Engineer: The target is a Fusobacterium tetratricopeptide repeat protein: MAANYEKMGDYENAAKYYFKVITEENRRDTWIYKKAGAVFKKIGKYVEALDCYKKAKEFNGKNSSKEIDAEIAWLERKMK

The starting binder is an antibody Fv: VH: EVQLVESGGGLVQPGGSLRLSCAASGFGILKLYIHWVRQAPGKGLEWVASILSFFGVTYYADSVKGRFTISADTSKNTAYLQMNSLRAEDTAVYYCARQEFGEPIDYWGQGTLVTVSS VL: DIQMTQSPSSLSASVGDRVTITCRASQSILNDLAWYQQKPGKAPKLLIYSASSLQSGVPSRFSGSRSGTDFTLTISSLQPEDFATYYCQQYYMYPFTFGQGTKVEIK

Here is the predicted structure of the unmutated complex.
Amino acid sequence: MAANYEKMGDYENAAKYYFKVITEENRRDTWIYKKAGAVFKKIGKYVEALDCYKKAKEFNGKNSSKEIDAEIAWLERKMK
Amino acid sequence: EVQLVESGGGLVQPGGSLRLSCAASGFGILKLYIHWVRQAPGKGLEWVASILSFFGVTYYADSVKGRFTISADTSKNTAYLQMNSLRAEDTAVYYCARQEFGEPIDYWGQGTLVTVSS
Amino acid sequence: DIQMTQSPSSLSASVGDRVTITCRASQSILNDLAWYQQKPGKAPKLLIYSASSLQSGVPSRFSGSRSGTDFTLTISSLQPEDFATYYCQQYYMYPFTFGQGTKVEIK
Repeated sequence: MAANYEKMGDYENAAKYYFKVITEENRRDTWIYKKAGAVFKKIGKYVEALDCYKKAKEFNGKNSSKEIDAEIAWLERKMK
Repeated sequence: EVQLVESGGGLVQPGGSLRLSCAASGFGILKLYIHWVRQAPGKGLEWVASILSFFGVTYYADSVKGRFTISADTSKNTAYLQMNSLRAEDTAVYYCARQEFGEPIDYWGQGTLVTVSS
Repeated sequence: DIQMTQSPSSLSASVGDRVTITCRASQSILNDLAWYQQKPGKAPKLLIYSASSLQSGVPSRFSGSRSGTDFTLTISSLQPEDFATYYCQQYYMYPFTFGQGTKVEIK
């Protein structure tokens, strides 16, 4: 349960479980990728966070999200 | 047993092209990164390109961007590196390596030699 | 880009010696640092990940440590099979970058 790990402050296990759920359930929704991205960012795994946020943006379709765009920009700047 | 087997290296003229293959066994390549890392004769290691097929993302070193293309065919459990407009400085042993999401690179193939020479 | 400055470039040691290799990152990489061993004609082999975690199957004489952006690989008692070239690698962000390598030779 990724949300339970996150509430307990165990962000490394939360990140692993979000990614496991995404891949085993073949998730294609913005919410789960945003959650995974946020947790990977919190533990300093910026490559993984960026990959998650880009997928979140993709599944948001042509709808824009200031939050997702800001996270991508922040991560890209951090990684330059 | 986890294995990565590179193939497709050889001798090529400057400006030429080669396609390298990285055949994986003992694990599926869909949910992890496959990297290409090269080592020029007598030199150190240089990361070249990465793919995570489940996300459809690719990354390239600046030195190869626009000339090299990484891809994967998950039904064949094989990643590829298409190398175009080859230069002498691309001469190296090319390794493929795997990295699980959130982890380090933990397995490397044995490499395939690419020689770019007139 | 993150530069990984590895030292020394080579060293000579005897079986049984304690060997220390250092790697400095040009900026913070947290604990996203790996150490590899490479023997001539062979692929690199992972020894240490997350700066200090020993990979499965790697002898306990290998250890890693971190102080800020300085990372150390230690071999507590060098064995004949440990003569090789060692590389550090940051996997904190692209482009992934390696140290220049340290060749450990028989004295």

How does it sit on the target?

Analyst: It has no reliably predicted position. All structures and effects on binding here come from a prediction model, not a laboratory test. Numbering is sequential along each chain.

Engineer: Weaker or stronger: the binder with heavy-chain F54N/Y59K and light-chain D32Y?

Analyst: Weaker, by prediction. CDR-H2 trades two aromatics for polar side chains, while CDR-L1 trades an acid for an aromatic. Neither design docks convincingly, so contacts cannot explain the decline.

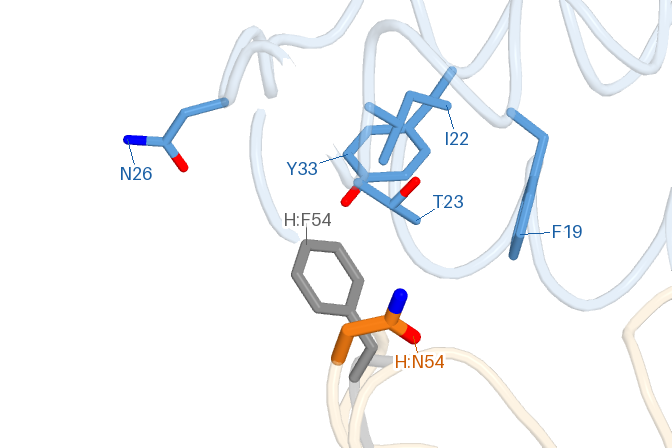
Heavy-chain F54N, with the old side chain gray, the new one orange, and target F19, I22, T23, N26 and Y33 blue. These views use one predicted model apiece and draw its polar contacts as dashes; only those that persist from model to model count as bonds in the text.

Engineer: Any binding benefit from heavy-chain G102K?

Analyst: None, it's a predicted liability. A long, positive side chain replaces flexible glycine in CDR-H3, and the binder's placement stays uncertain.

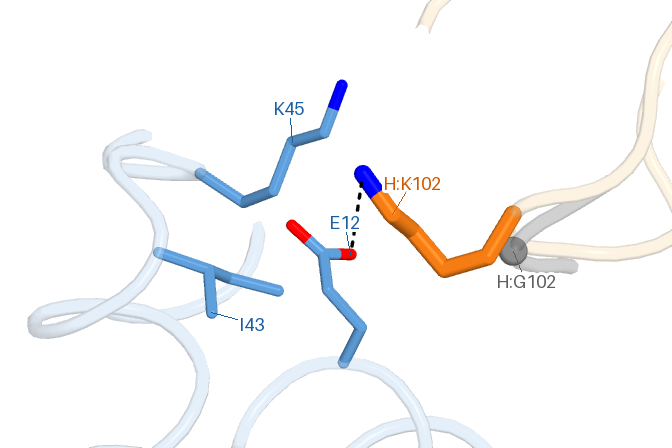
Heavy-chain G102K near target E12, I43 and K45, with the old binder laid onto the new pose.

Engineer: Does heavy-chain L52I reduce affinity for the target?

Analyst: Yes, it reduces the computed affinity. This CDR-H2 residue stays hydrophobic but branches closer to the backbone. Without a dependable pose, the cause is unclear.

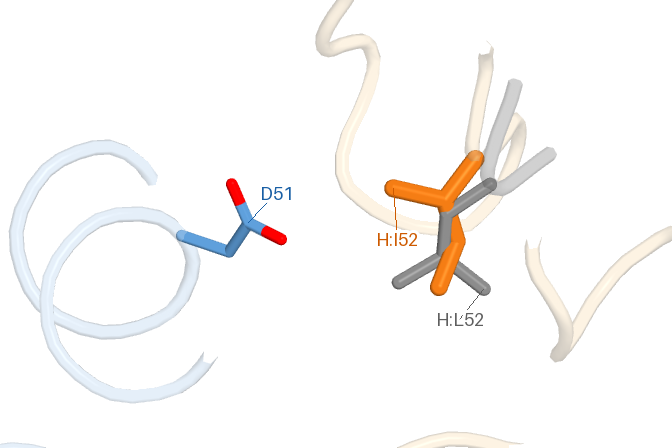
Heavy-chain L52I beside target D51.

Engineer: Should I expect heavy-chain G102R to boost binding?

Analyst: No, expect a decline, again without a settled pose. Since lysine also fares worse, this position may need glycine's compactness or dislike positive charge. The starting design remains the current lead.

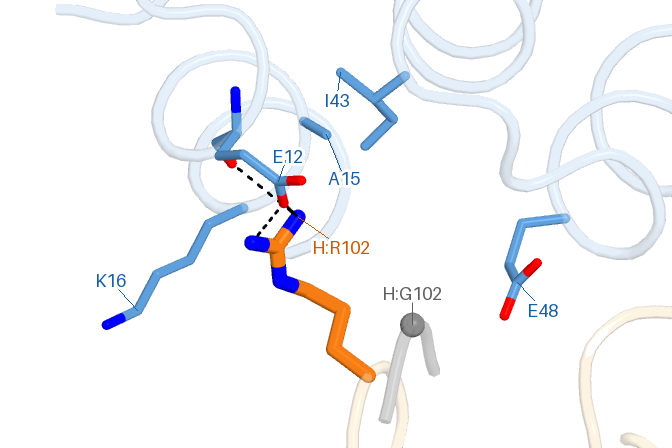
Heavy-chain G102R with target E12, A15, K16, I43 and E48.

Engineer: Does light-chain Y92Q weaken the interaction?

Analyst: No, the predicted interaction tightens greatly, and a definite pose emerges. In CDR-L3, the glutamine hydrogen-bonds to the backbone of target G44 and rests against target Y46, while its own backbone bonds to that of target V47. A slimmer, flexible amide probably suits this loop-to-helix junction better than a bulky ring. This becomes the current lead.

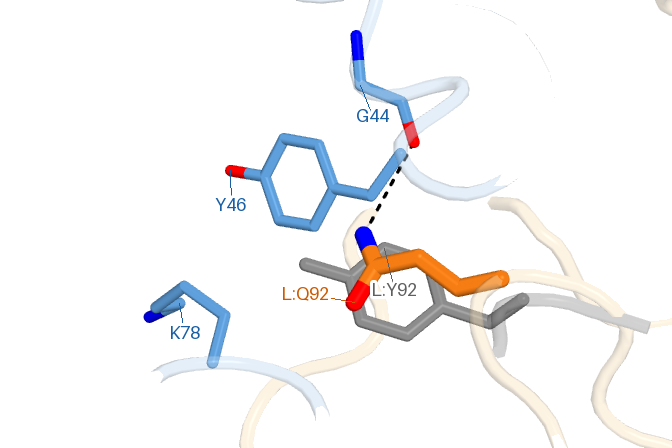
Light-chain Y92Q with target G44, Y46 and K78.

Engineer: Is the binder weaker or stronger with heavy-chain Y59F/G102N/E103Q?

Analyst: Much weaker in the model, and the pose becomes uncertain. In the current lead, heavy-chain Y59 hydrogen-bonds to target D51, the heavy-chain G102 backbone bonds to target E48, and heavy-chain E103 grazes target K16 and E48. Removing the tyrosine hydroxyl or enlarging the glycine could disrupt those bonds, but the effects cannot be separated.

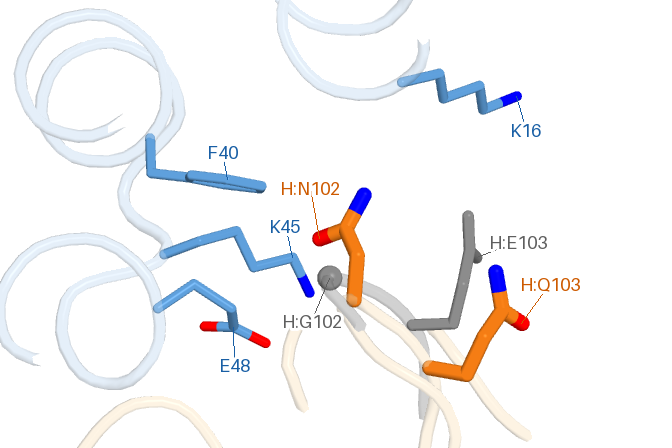
Heavy-chain G102N/E103Q with target K16, F40, K45 and E48.

Engineer: Does heavy-chain F101R bring any benefit?

Analyst: None, it's a severe predicted liability. This CDR-H3 phenylalanine nestles against target F19, F40, E48 and C52, a largely hydrophobic patch on the helices. Arginine leaves no reliable pose, plausibly because burying its charge there is costly.

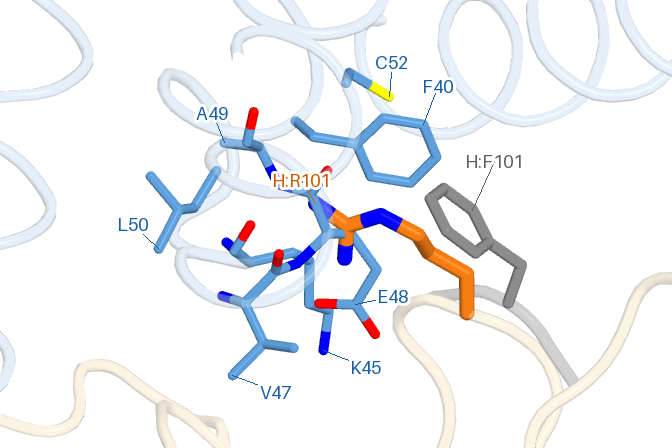
Heavy-chain F101R laid onto the earlier pose, with target residues including F40, E48 and C52.

Engineer: Does heavy-chain F101D reduce affinity?

Analyst: Yes, predicted affinity drops sharply, and the docking is again unresolved. Aspartate is short and charged, a poor substitute for the ring against target F19 and F40. With both charges disfavored, the patch appears to want a nonpolar partner.

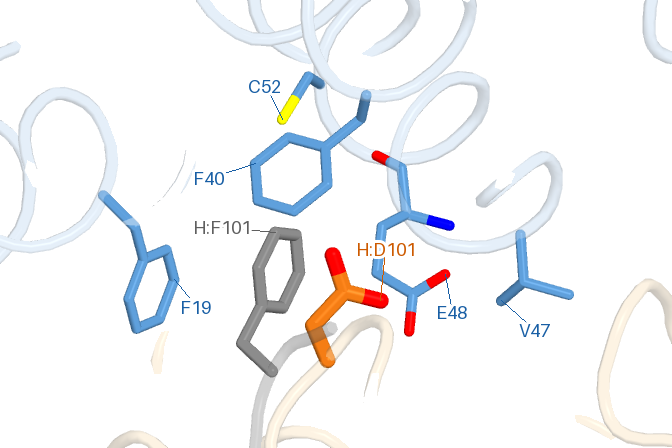
Heavy-chain F101D laid onto the earlier pose, with target F19, F40, V47, E48 and C52.

Engineer: Should I expect a boost from light-chain D32N?

Analyst: Yes, a boost is predicted. The CDR-L1 aspartate forms a salt bridge with target K45, whereas asparagine hydrogen-bonds to both K45 and the target G44 backbone. An amide can donate hydrogen bonds as well as accept them, which may suit this loop. Light-chain Q92 loses its bond to target G44, but light-chain L30 now leans on that glycine, and heavy-chain F54 meets target I22. The current lead now carries light-chain D32N/Y92Q.

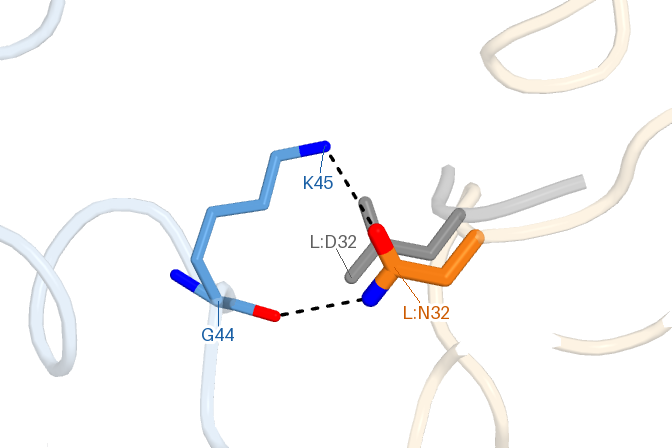
Light-chain D32N with target G44 and K45.

Engineer: On this background, does heavy-chain F101R weaken the interaction?

Analyst: Yes, it greatly weakens the modelled interaction. A pose survives, but arginine keeps only target F19, losing F40, E48 and C52. New contacts elsewhere with target Y46 and V47 apparently cannot compensate for the missing ring.

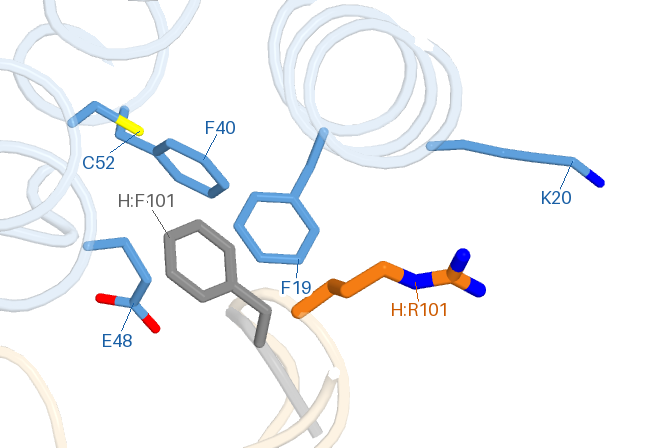
Heavy-chain F101R with target F19, K20, F40, E48 and C52.

Engineer: Weaker or stronger with heavy-chain E103L?

Analyst: Neither, as predicted binding is about the same. Glutamate only brushes target K16 and E48, and leucine only E48, so little seems at stake in this pose. The current lead keeps glutamate.

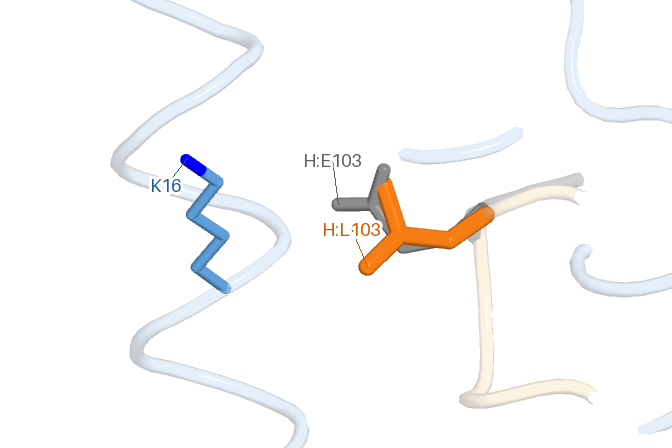
Heavy-chain E103L beside target K16.

Engineer: Any benefit from heavy-chain L52A?

Analyst: None, the model makes it a liability. Leucine lightly touches target D51, while alanine has no lasting contact. Light-chain L30 also leaves target G44, although the heavy chain gains contacts with target T23, V47 and D51. These shifts offer no clear explanation. Given the isoleucine result, leucine may help shape CDR-H2.

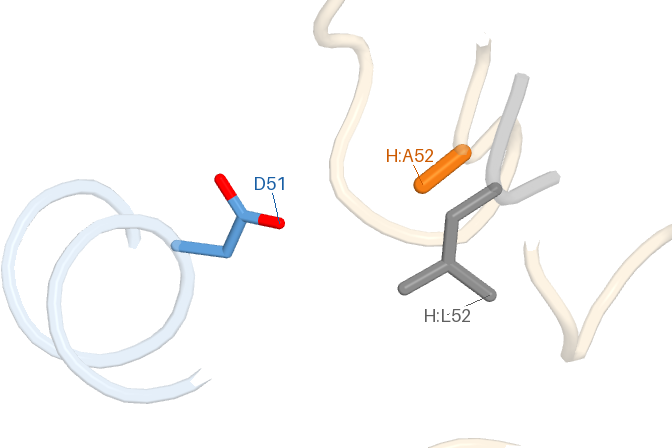
Heavy-chain L52A beside target D51.

Engineer: Does heavy-chain V57S with light-chain N32D/Q92Y reduce affinity?

Analyst: Yes, the predicted loss is large. The CDR-H2 serine turns a faint contact with target D51 into a hydrogen bond. Light-chain D32 regains its salt bridge to target K45 but gives up the target G44 backbone, and light-chain Y92 still lies against target Y46. Undoing two individually helpful mutations probably explains the drop, leaving serine's own effect unknown.

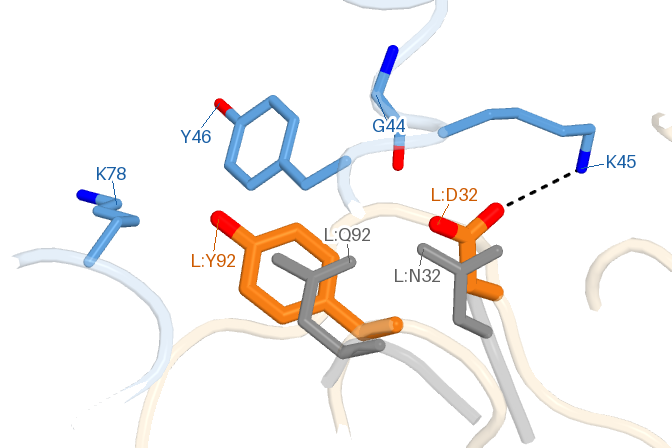
Light-chain N32D/Q92Y with target G44, K45, Y46 and K78.

Engineer: Should I expect heavy-chain Y33L/F101L with light-chain Y94F to boost binding?

Analyst: No, expect a steep decline and no trustworthy pose. In CDR-H1, leucine cannot reproduce the hydrogen bond from heavy-chain Y33 to target D51. Heavy-chain L101 offers the hydrophobic patch less surface, and light-chain Y94, which rests on target V47, loses its hydroxyl. Any of these could contribute.

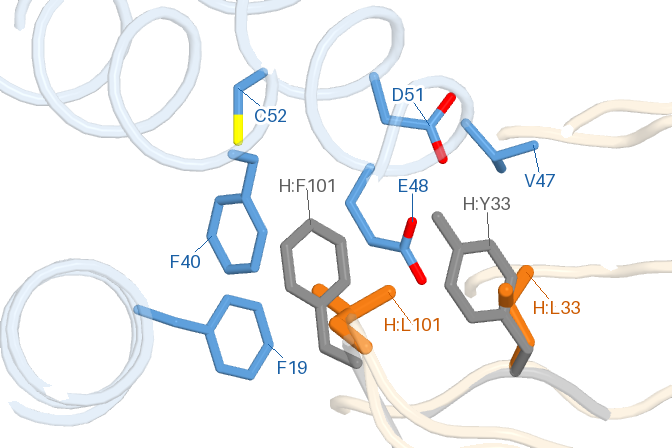
Heavy-chain Y33L/F101L laid onto the earlier pose, with target F19, F40, V47, E48, D51 and C52.

Engineer: Does heavy-chain Y59G with light-chain S50T/F96Y weaken the interaction?

Analyst: No, the computed interaction tightens. Heavy-chain position 59 gives up its hydrogen bond and packing with target D51, and light-chain position 50, in CDR-L2, loses a glancing contact with target K45. However, light-chain Y96 in CDR-L3 presses against target V47, which phenylalanine scarcely reaches.

Heavy-chain Y33 also settles on target V47, and heavy-chain V57 on target D51. Light-chain L30 shifts from target G44 to I43, while heavy-chain F54 leaves target I22. Closer packing along the helix may outweigh the losses, though no single mutation can take credit. All three join the current lead.

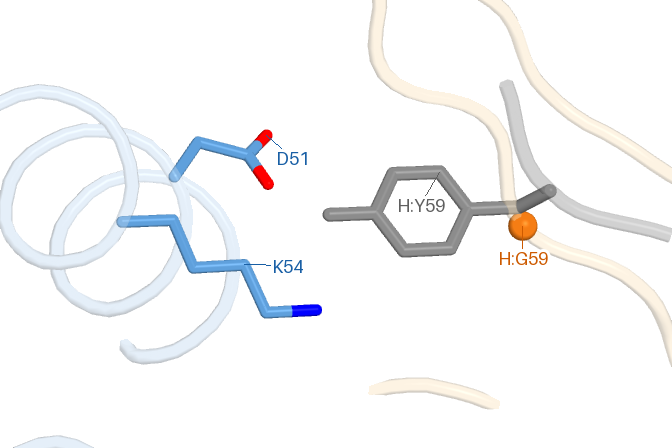
Heavy-chain Y59G with target D51 and K54.

Engineer: Weaker or stronger: heavy-chain F101R/E103L with light-chain T50S?

Analyst: Weaker, the model predicts. Arginine lies along target F19 and K20, hydrogen-bonds to T23 and forms a salt bridge with E24, but abandons F40, E48 and C52. Leucine forfeits the salt bridge that heavy-chain E103 now makes with target K16, and the serine only skims target E12. Hydrogen bonds from heavy-chain G102 to target E48 and light-chain N32 to target K45 also disappear. The new polar contacts seem insufficient to repay these losses, so the current lead stands.

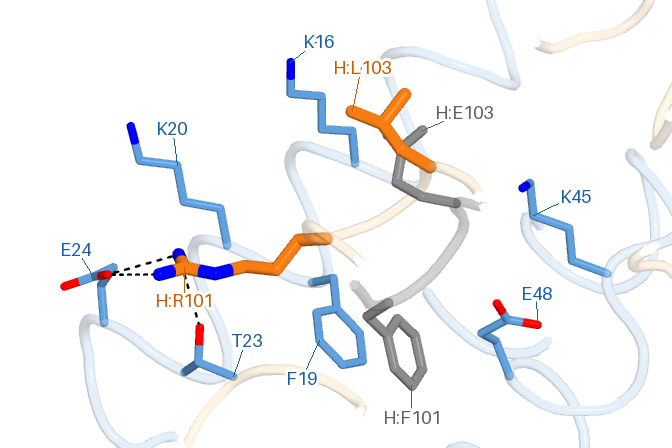
Heavy-chain F101R/E103L with target K16, F19, K20, T23, E24, K45 and E48.

Engineer: Which design is best overall?

Analyst: The one with heavy-chain Y59G and light-chain D32N/S50T/Y92Q/F96Y, which has a confidently modelled interface and far better predicted binding than the start: VH: EVQLVESGGGLVQPGGSLRLSCAASGFGILKLYIHWVRQAPGKGLEWVASILSFFGVTGYADSVKGRFTISADTSKNTAYLQMNSLRAEDTAVYYCARQEFGEPIDYWGQGTLVTVSS VL: DIQMTQSPSSLSASVGDRVTITCRASQSILNNLAWYQQKPGKAPKLLIYTASSLQSGVPSRFSGSRSGTDFTLTISSLQPEDFATYYCQQYQMYPYTFGQGTKVEIK

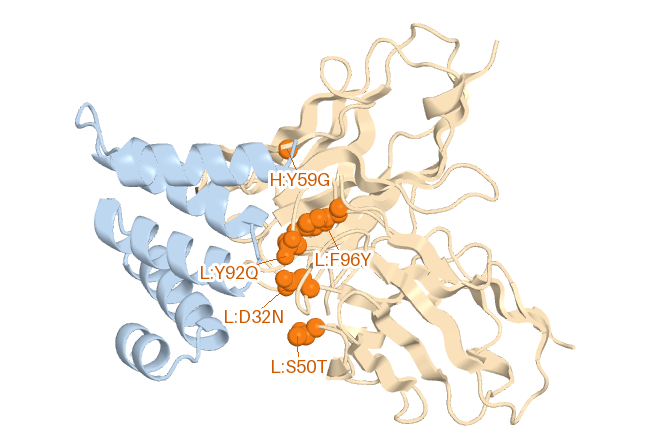
The whole final complex, with the target pale blue, the binder pale orange, and side chains that differ from the start as orange spheres.

Engineer: What does this target want from a binder?

Analyst: The predictions favor neutral amides at light-chain positions 32 and 92, where those residues hydrogen-bond to the target backbone between I43 and V47. They also favor phenylalanine at heavy-chain 101 against target F19, F40 and C52, with heavy-chain F55 covering adjoining surface.

Tyrosines at heavy-chain 33 and light-chain 94 and 96 surround target V47, though their individual contributions are not isolated. The target's charged residues get polar partners from the heavy chain: Y33 for target D51, Q99 and the G102 backbone for target E48, and E103 for target K16.

The predictions argue against charge at heavy-chain 101, isoleucine or alanine at heavy-chain 52, and reverting the light-chain amides. Long, positive side chains at heavy-chain 102 also look unfavorable, though that evidence comes from designs without a settled pose.